# Side-chain replacements in a minibinder against SlyB

The target was the SlyB protein from Flavobacterium.

Target sequence: MKAHLLLLLLTIAPFAASAQFSSAQRQMNMSNNIVRQQNQMSLQIQRQQRDLANYSSMLATTENKLRTAEKKNEKLSRKLKEKQADLALKQERLSNLKNNNSPEKNITTAEKKTTEAEKKVRETNTKIQTTASQITALKSELEATKKEQEALKAKKEEKKRLKKEKKEAGE

Starting binder sequence: SQEEKEEEIEQLDAELQILEIIIMALDEIQDDLEDIAIDGIDDDGGESEIIIDILEAIIEVLDPIVDKLEKKMRKLFKKIDDIE

A model of the two together, with the target as the first chain:
Amino acid sequence: MKAHLLLLLLTIAPFAASAQFSSAQRQMNMSNNIVRQQNQMSLQIQRQQRDLANYSSMLATTENKLRTAEKKNEKLSRKLKEKQADLALKQERLSNLKNNNSPEKNITTAEKKTTEAEKKVRETNTKIQTTASQITALKSELEATKKEQEALKAKKEEKKRLKKEKKEAGE
Amino acid sequence: SQEEKEEEIEQLDAELQILEIIIMALDEIQDDLEDIAIDGIDDDGGESEIIIDILEAIIEVLDPIVDKLEKKMRKLFKKIDDIE
Repeated sequence: MKAHLLLLLLTIAPFAASAQFSSAQRQMNMSNNIVRQQNQMSLQIQRQQRDLANYSSMLATTENKLRTAEKKNEKLSRKLKEKQADLALKQERLSNLKNNNSPEKNITTAEKKTTEAEKKVRETNTKIQTTASQITALKSELEATKKEQEALKAKKEEKKRLKKEKKEAGE
Repeated sequence: SQEEKEEEIEQLDAELQILEIIIMALDEIQDDLEDIAIDGIDDDGGESEIIIDILEAIIEVLDPIVDKLEKKMRKLFKKIDDIE
């Protein structure tokens, strides 16, 4: 159930400064040992490949958030159409009651129901606008992150070419 | 000195690994909360609306935290690149 998820959320928030240090330190020690054992390997290339992989992970996360926001927008759009149809029915009923000079209590009840339906349409529209803004922001973040990854890749290739030229010139 | 550069890079790389672990955990929590909230949109109950509002509030608290961690990770990428 969702209570287990909430407990995980609450335990993660206070650990930023202290408790996660022990798990991260074990992982850090293993990484340092691997790097030291590979003294004959080019450490710089390995670190740059890790940085590129981290950008790929950030891209995947942003793509997932975008897909989720688009799914939310589709569901909200369908719900909006349902609420607009409900509002139209309530407006027609109210109009019929007024045209037939129905009892004032019936007209007042229909006015209240129409007002409630109008509120539901407005609330759904607000959520759609918020979600649309999120989609736009996520698309911009995705493009910016892709450009950062491409710039890192280009800089890595330039450094690799310059080091190769320096080695060949010195020999 | 080259030894000082390698030590600084190792420290920064360790900070990156810590940040990645934290960000991945927060992203997974946000994904789970979003899935629950999205599935609730199809329900018309008043209780579902309250639950969705709570979940969205939690997600709104997590968003700036993840943003700050991702920005710090980008700064560390640039620091390492400048040293190399």

Every structure and every effect on binding described here was computed rather than measured.

## I9Y, I22Q and E84N

In the binder's first helix, Ile9 rested against target Arg47 and Ile22 had no lasting contact. Terminal Glu84 grazed target Gln44, Arg47 and Lys159. Together, the replacements shifted predicted binding unfavorably, and the starting sequence remained the working design. No reliable pose emerged, so the cause could not be traced.

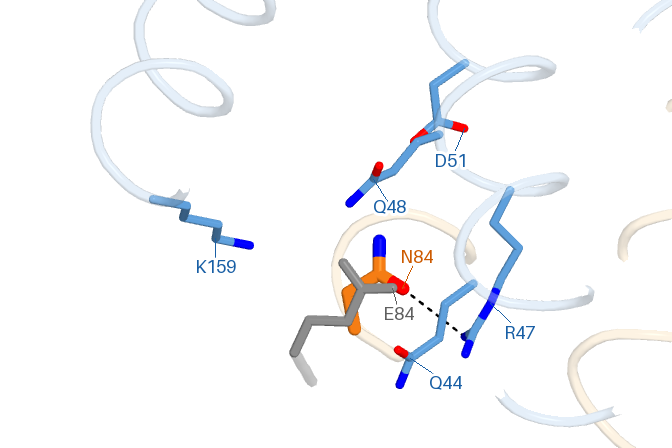
E84N near target Gln44, Arg47 and Lys159, with the old side chain gray, the new one orange and target residues blue. Here and below, any dashes link polar atoms that lie close in one sampled model; the text goes by what most predictions agree on, which may be fewer bonds.

## L16V, E20N and I36N

Along the first helix, Leu16 brushed target Asp51, Glu20 brushed target Asn54, and Ile36 made no steady contact. The prediction placed this variant below the working design, and it was dropped. Its placement on the target was uncertain. Valine and asparagine both suit helices poorly, which may have contributed.

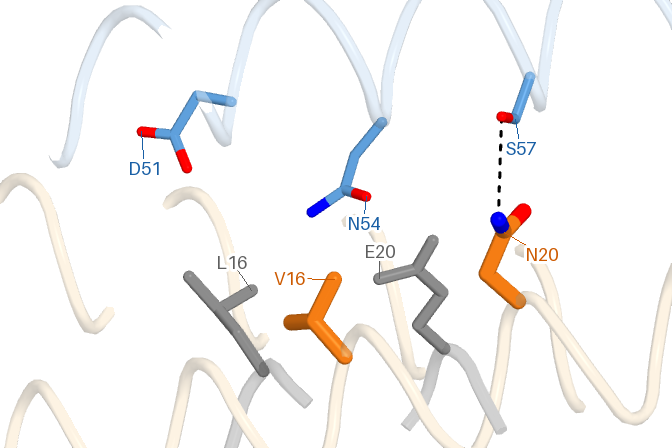
E20N and L16V beside target Asp51, Asn54 and Ser57.

## G40L

Gly40, late in the first helix, had no consistent target contact. The binder bearing G40L was predicted to hold the target better and became the working design. Leu40 also stayed clear of the target, although binder Gln30 gained a hydrogen bond to target Lys65. The benefit was probably indirect, with leucine steadying a helix that glycine had left flexible.

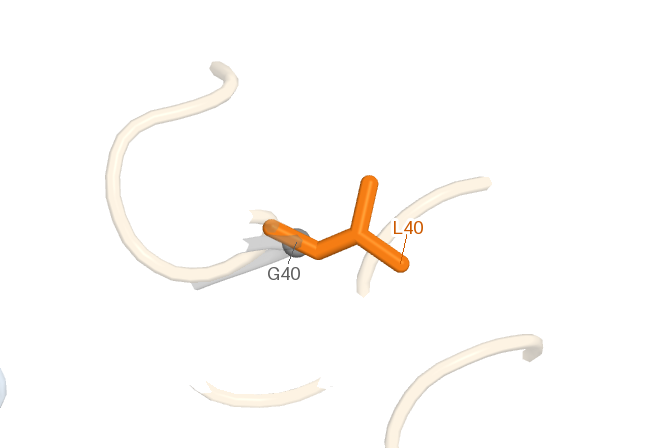
G40L, with no target residue near enough to be drawn.

## E6D

Glu6, early in the first helix, lay against target Gln40 and hydrogen-bonded to it. In silico, E6D left affinity about the same, and it was not kept. The shorter Asp6 only skimmed target Leu43, and binder Gln17 lost its packing against target Arg50. The Gln40 hydrogen bond therefore seemed dispensable.

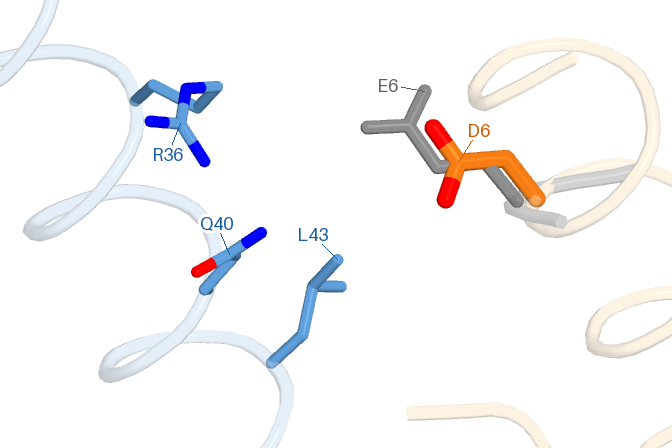
E6D with target Arg36, Gln40 and Leu43.

## F77I

Phe77, in the second helix, lay against target Asp51 and Asn54. F77I improved predicted binding and was carried forward. The binder shifted, bringing Ile77 against target Tyr55. Binder Asp81 gained packing against target Leu152 and a backbone hydrogen bond with Lys159, while binder Asp53 lost its salt bridge to target Lys127. A smaller hydrophobic side chain may have let this end of the helix settle more snugly.

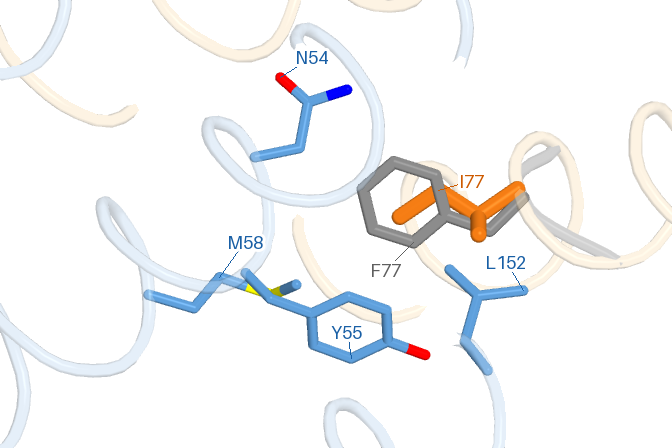
F77I among target Asn54, Tyr55, Met58 and Leu152, with the earlier binder superimposed on the variant's pose.

## E3R, Q17H and Q30L

In the first helix, Glu3 had no steady contact, while Gln17 and Gln30 lightly touched target Arg50 and Lys65, respectively. With the replacements installed, the model indicated a roughly equivalent binder, which was set aside. None of the new side chains engaged the target. In a shifted pose, binder Ile77 gained target Asp51, while binder Glu34 lost target Thr68 and Lys72, and binder Ile41 lost target Lys79. The edited positions appeared to contribute little.

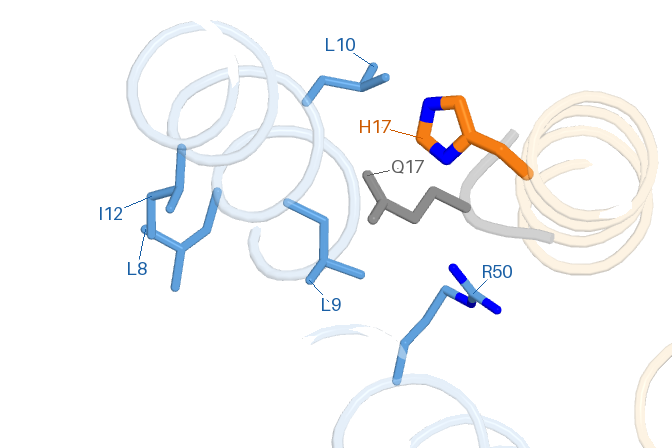
Q17H with target Arg50 and nearby Leu8, Leu9, Leu10 and Ile12.

## D13E, E20R and D42E

In the first helix, Asp13 formed a salt bridge with target Arg50 but sat near the like-charged target Asp51. Glu20 leaned on target Ser57, and Asp42 paired with target Lys75. The replacements left predicted binding about where it was and were not adopted.

Glu13 kept the Arg50 bridge, and Arg20 retained Ser57 while hydrogen-bonding to target Asn54. Glu42 lay against Lys75, bridged to target Arg78 and made a backbone hydrogen bond with Lys79. The pose moved, separating binder Met73 from target Met58. Longer acids apparently still suited these basic patches, though gains and losses may have cancelled.

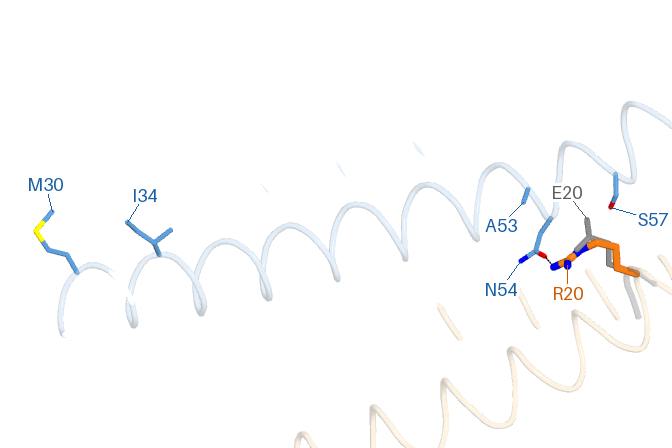
E20R near target Ala53, Asn54 and Ser57.

## D13H, M73F and D81S

Asp13 paired with target Arg50. In the second helix, Met73 rested on target Asn54 and Met58, while Asp81 lay against target Leu152 and bridged to Lys155 and Lys159. The prediction put this variant far below the working design, and it was discarded. It had no dependable pose. Removing acids that faced basic patches was a plausible cause, but crowding by Phe73 could not be excluded.

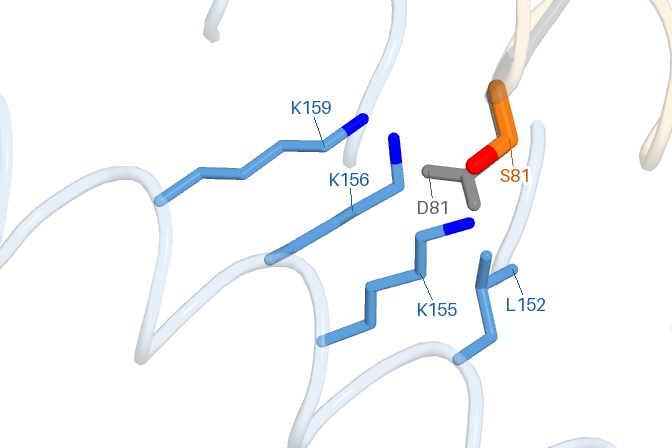
D81S beside target Leu152, Lys155, Lys156 and Lys159, with the variant superimposed on the earlier design's pose.

## I38L, D63N and R74I

Ile38, in the first helix, nestled against target Thr68, Lys71, Lys72 and Lys75. In the second, Asp63 grazed target Lys65, and Arg74 lay on target Met58, hydrogen-bonded to Thr145 and bridged to Glu148. This variant was predicted to bind better and became the working design.

Leu38 kept the lysine contacts, including a backbone hydrogen bond with Lys75, but left Thr68. Asn63 had no steady partner, and Ile74 retained only Met58. As the pose shifted, binder Glu20, Asp53 and Ile77 engaged target Asn54, Lys127 and Asp51, respectively, while binder Glu34, Asp39 and Ile41 lost contacts with target Lys72, Lys75 and Leu76. Nonpolar packing on Met58 may have mattered more than arginine's polar bonds, but no replacement was tested alone.

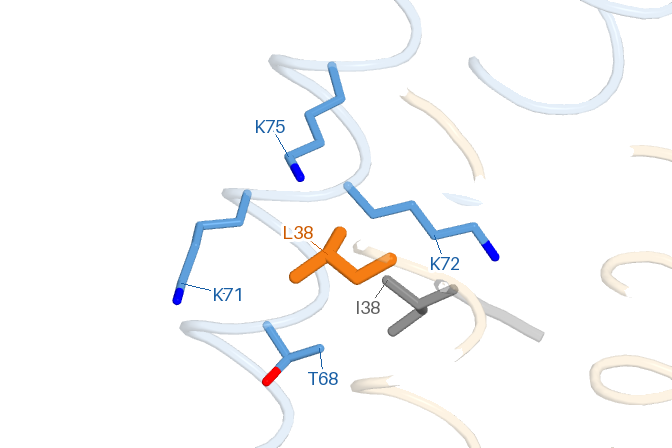
I38L against target Thr68, Lys71, Lys72 and Lys75.

## I9M, G46D and I83L

Ile9 rested on target Arg47, while Gly46 and Ile83, at opposite ends of the second helix, had no stable contacts. In silico, the combination raised affinity, and all the replacements were kept. Met9 stayed on Arg47, Asp46 just reached target Lys120, and Leu83 remained unengaged. Binder Leu16 and Ile77 gained packing on target Arg50 and Leu152, respectively, and binder Glu49 bridged to target Lys127. Steadier helices or added negative charge might have helped, though individual contributions were unresolved.

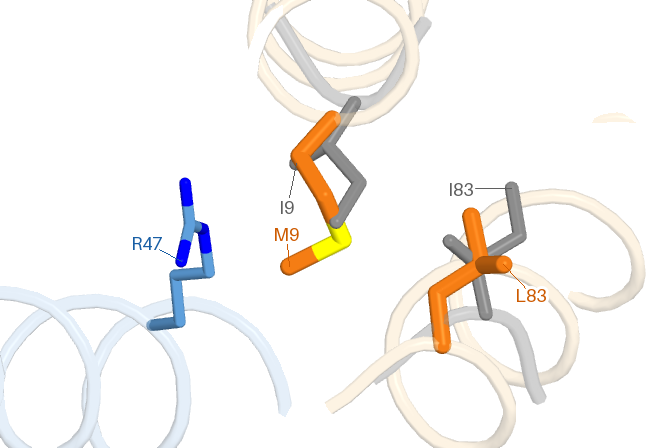
I9M and I83L with target Arg47.

## E70K

Glu70, in the second helix, lay on target Met58, close to the like-charged target Glu141. E70K barely moved predicted binding and was not retained. Lys70 kept Met58 and bridged to Glu141, but now approached target Lys65. Binder Asp27 gained a bridge to that lysine, and binder Ile74 touched target Glu148. The reversal seemed to exchange one repulsion for another.

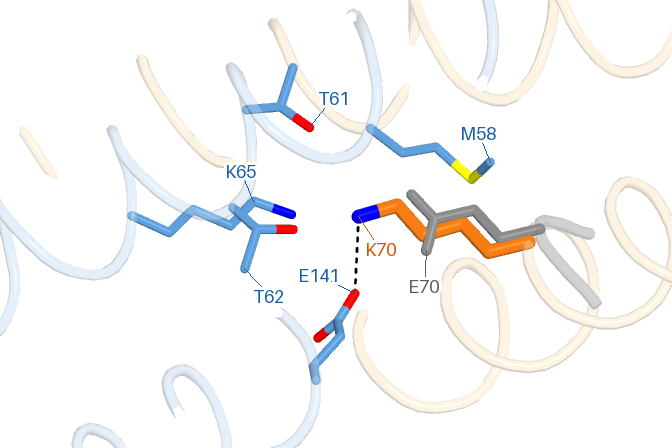
E70K among target Met58, Thr61, Lys65 and Glu141.

## L16I

Leu16 lay against target Arg50. With L16I installed, the binder was predicted to be about equivalent, so leucine stayed. Ile16 preserved the contact, suggesting that either isomer could cover arginine's hydrocarbon stem. Elsewhere, binder Ile77 lost target Leu152, and binder Glu49 neared the like-charged target Glu123.

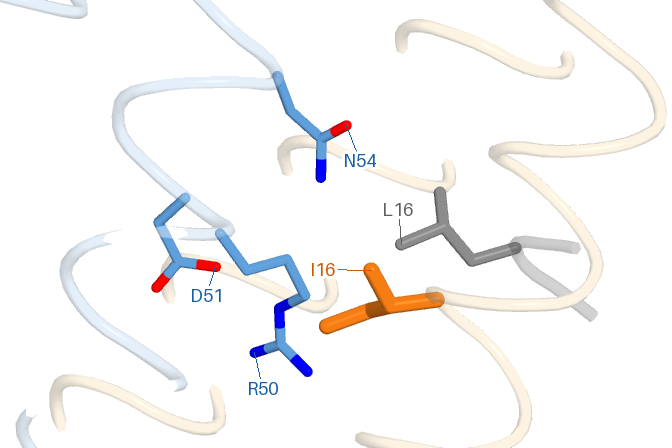
L16I beside target Arg50, Asp51 and Asn54.

## I80V

Ile80, late in the second helix, only skimmed target Arg47 and Arg50. I80V left computed binding essentially unchanged and was not carried forward. Val80 grazed the same arginines and target Asp51, while binder Glu49 lost its bridge to target Lys127 and approached Glu123. Position 80 was probably too peripheral for a methyl group to matter.

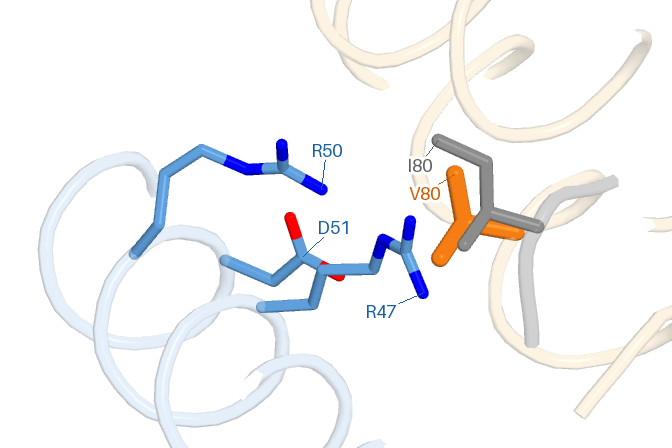
I80V near target Arg47, Arg50 and Asp51.

## I21A, E70K and I80V

Ile21, in the first helix, had no lasting contact. Glu70 lay on target Met58 near Glu141, and Ile80 skimmed target Arg47 and Arg50. The prediction placed the combination about level with the working design, which was retained. Ala21 stayed unengaged, Lys70 again sat between attractive Glu141 and repulsive Lys65, and Val80 rested on Arg47. The Asp27 and Ile74 gains seen with E70K recurred, perhaps offset by binder Glu20 losing target Asn54 and binder Ile77 losing target Leu152.

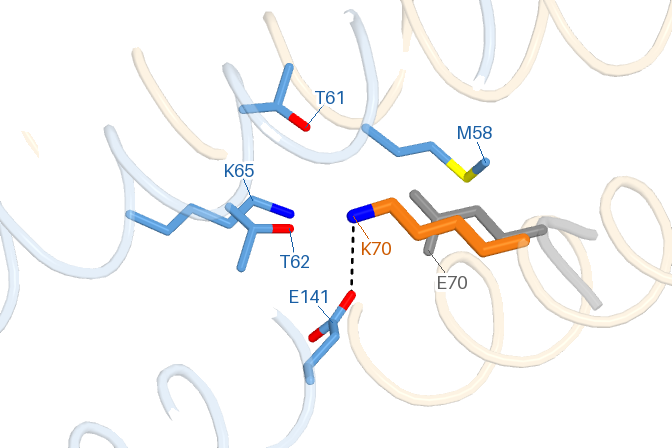
E70K with target Met58, Thr62, Lys65 and Glu141.

## D13Q, L38E and I74M

Asp13 bridged to target Arg47 and Arg50, Leu38 lay against target Lys71, Lys72 and Lys75, and Ile74 covered target Tyr55 and Met58. This variant was predicted to bind far worse and was discarded. No trustworthy pose was found. Neutralizing position 13 again accompanied a large drop, although losing leucine's packing on the lysine stems or altering position 74 could also have been responsible.

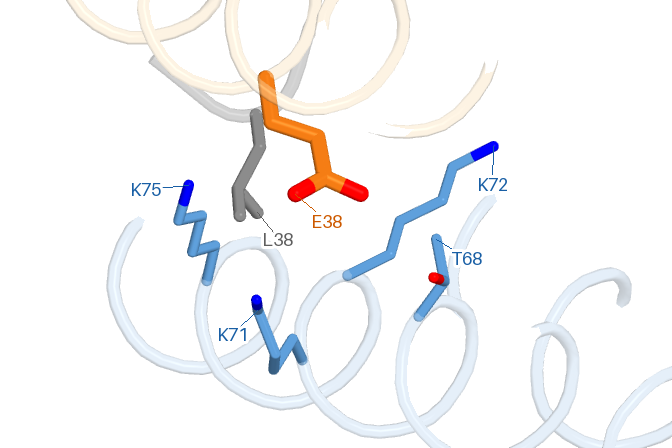
L38E beside target Thr68, Lys71, Lys72 and Lys75.

## L16Y, D43E and D81H

Leu16 rested on target Arg50, and Asp43, in the loop, brushed target Lys79. Asp81 lay against target Leu152 and Lys155 and bridged to Lys155, Lys156 and Lys159. In silico, these replacements lowered affinity sharply, and they were not kept.

Tyr16 retained Arg50 and hydrogen-bonded to target Asn54, while binder Glu20 lost that asparagine and binder Glu49 lost target Lys127. Glu43 still only brushed Lys79. His81 kept the packing but none of the salt bridges. That loss seemed the likeliest cause, consistent with the D81S variant, though neither replacement was tested alone.

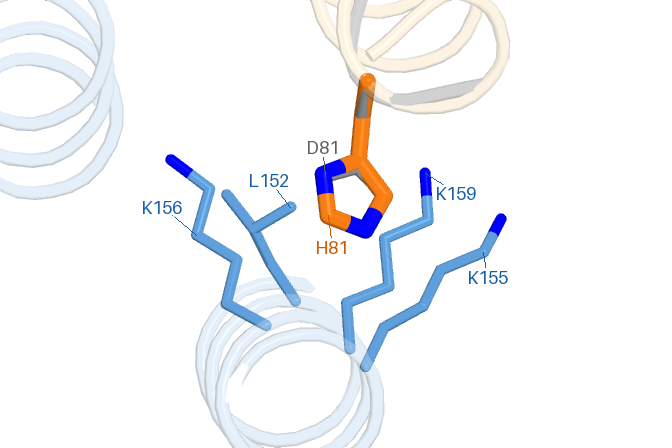
D81H among target Leu152, Lys155, Lys156 and Lys159.

## The final design

The best design carried I9M, I38L, G40L, G46D, D63N, R74I, F77I and I83L. It was predicted to bind far better than the starting binder, with a confidently modelled interface.

Final binder sequence: SQEEKEEEMEQLDAELQILEIIIMALDEIQDDLEDIALDLIDDDGDESEIIIDILEAIIEVLNPIVDKLEKKMIKLIKKIDDLE

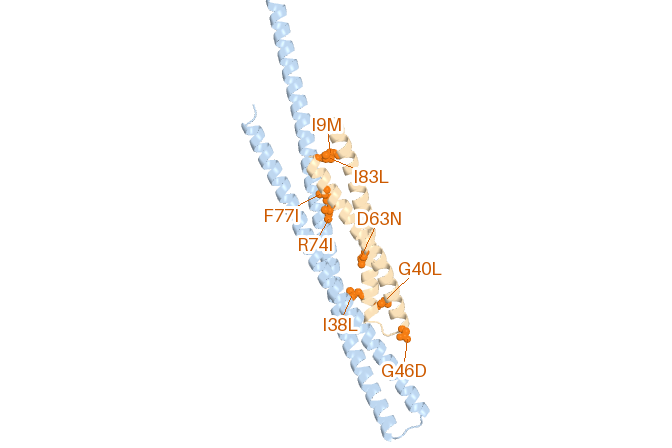
The final complex, with the target pale blue, the binder pale orange and side chains differing from the start as orange spheres.

## What the predictions favored against SlyB

The predictions favored a helical binder presenting acids to the target's basic patches. The strongest indications were for an acid at binder position 13, facing target Arg47 and Arg50, and for binder Asp81, facing target Lys155, Lys156 and Lys159. Binder Asp42, Asp44, Asp53 and Glu56 added bridges to target Lys75, Lys79, Lys127 and Lys72, respectively.

Medium-sized hydrophobic side chains supplied the packing. Binder Met73, Ile74 and Ile77 covered the area around target Tyr55, Met58 and Leu152, with isoleucine preferred to phenylalanine at 77. Binder Met9, Leu16 and Leu38 lay along target arginine and lysine side chains. Away from the interface, leucine was favored over glycine at binder position 40.

The predictions argued against neutralizing binder position 13 or 81 and, less clearly, against aromatics at 9, 16 or 73 or a charge at 38, although all these warnings came from combined replacements. Reversing the charge at binder position 70, between oppositely charged target residues, offered no predicted gain.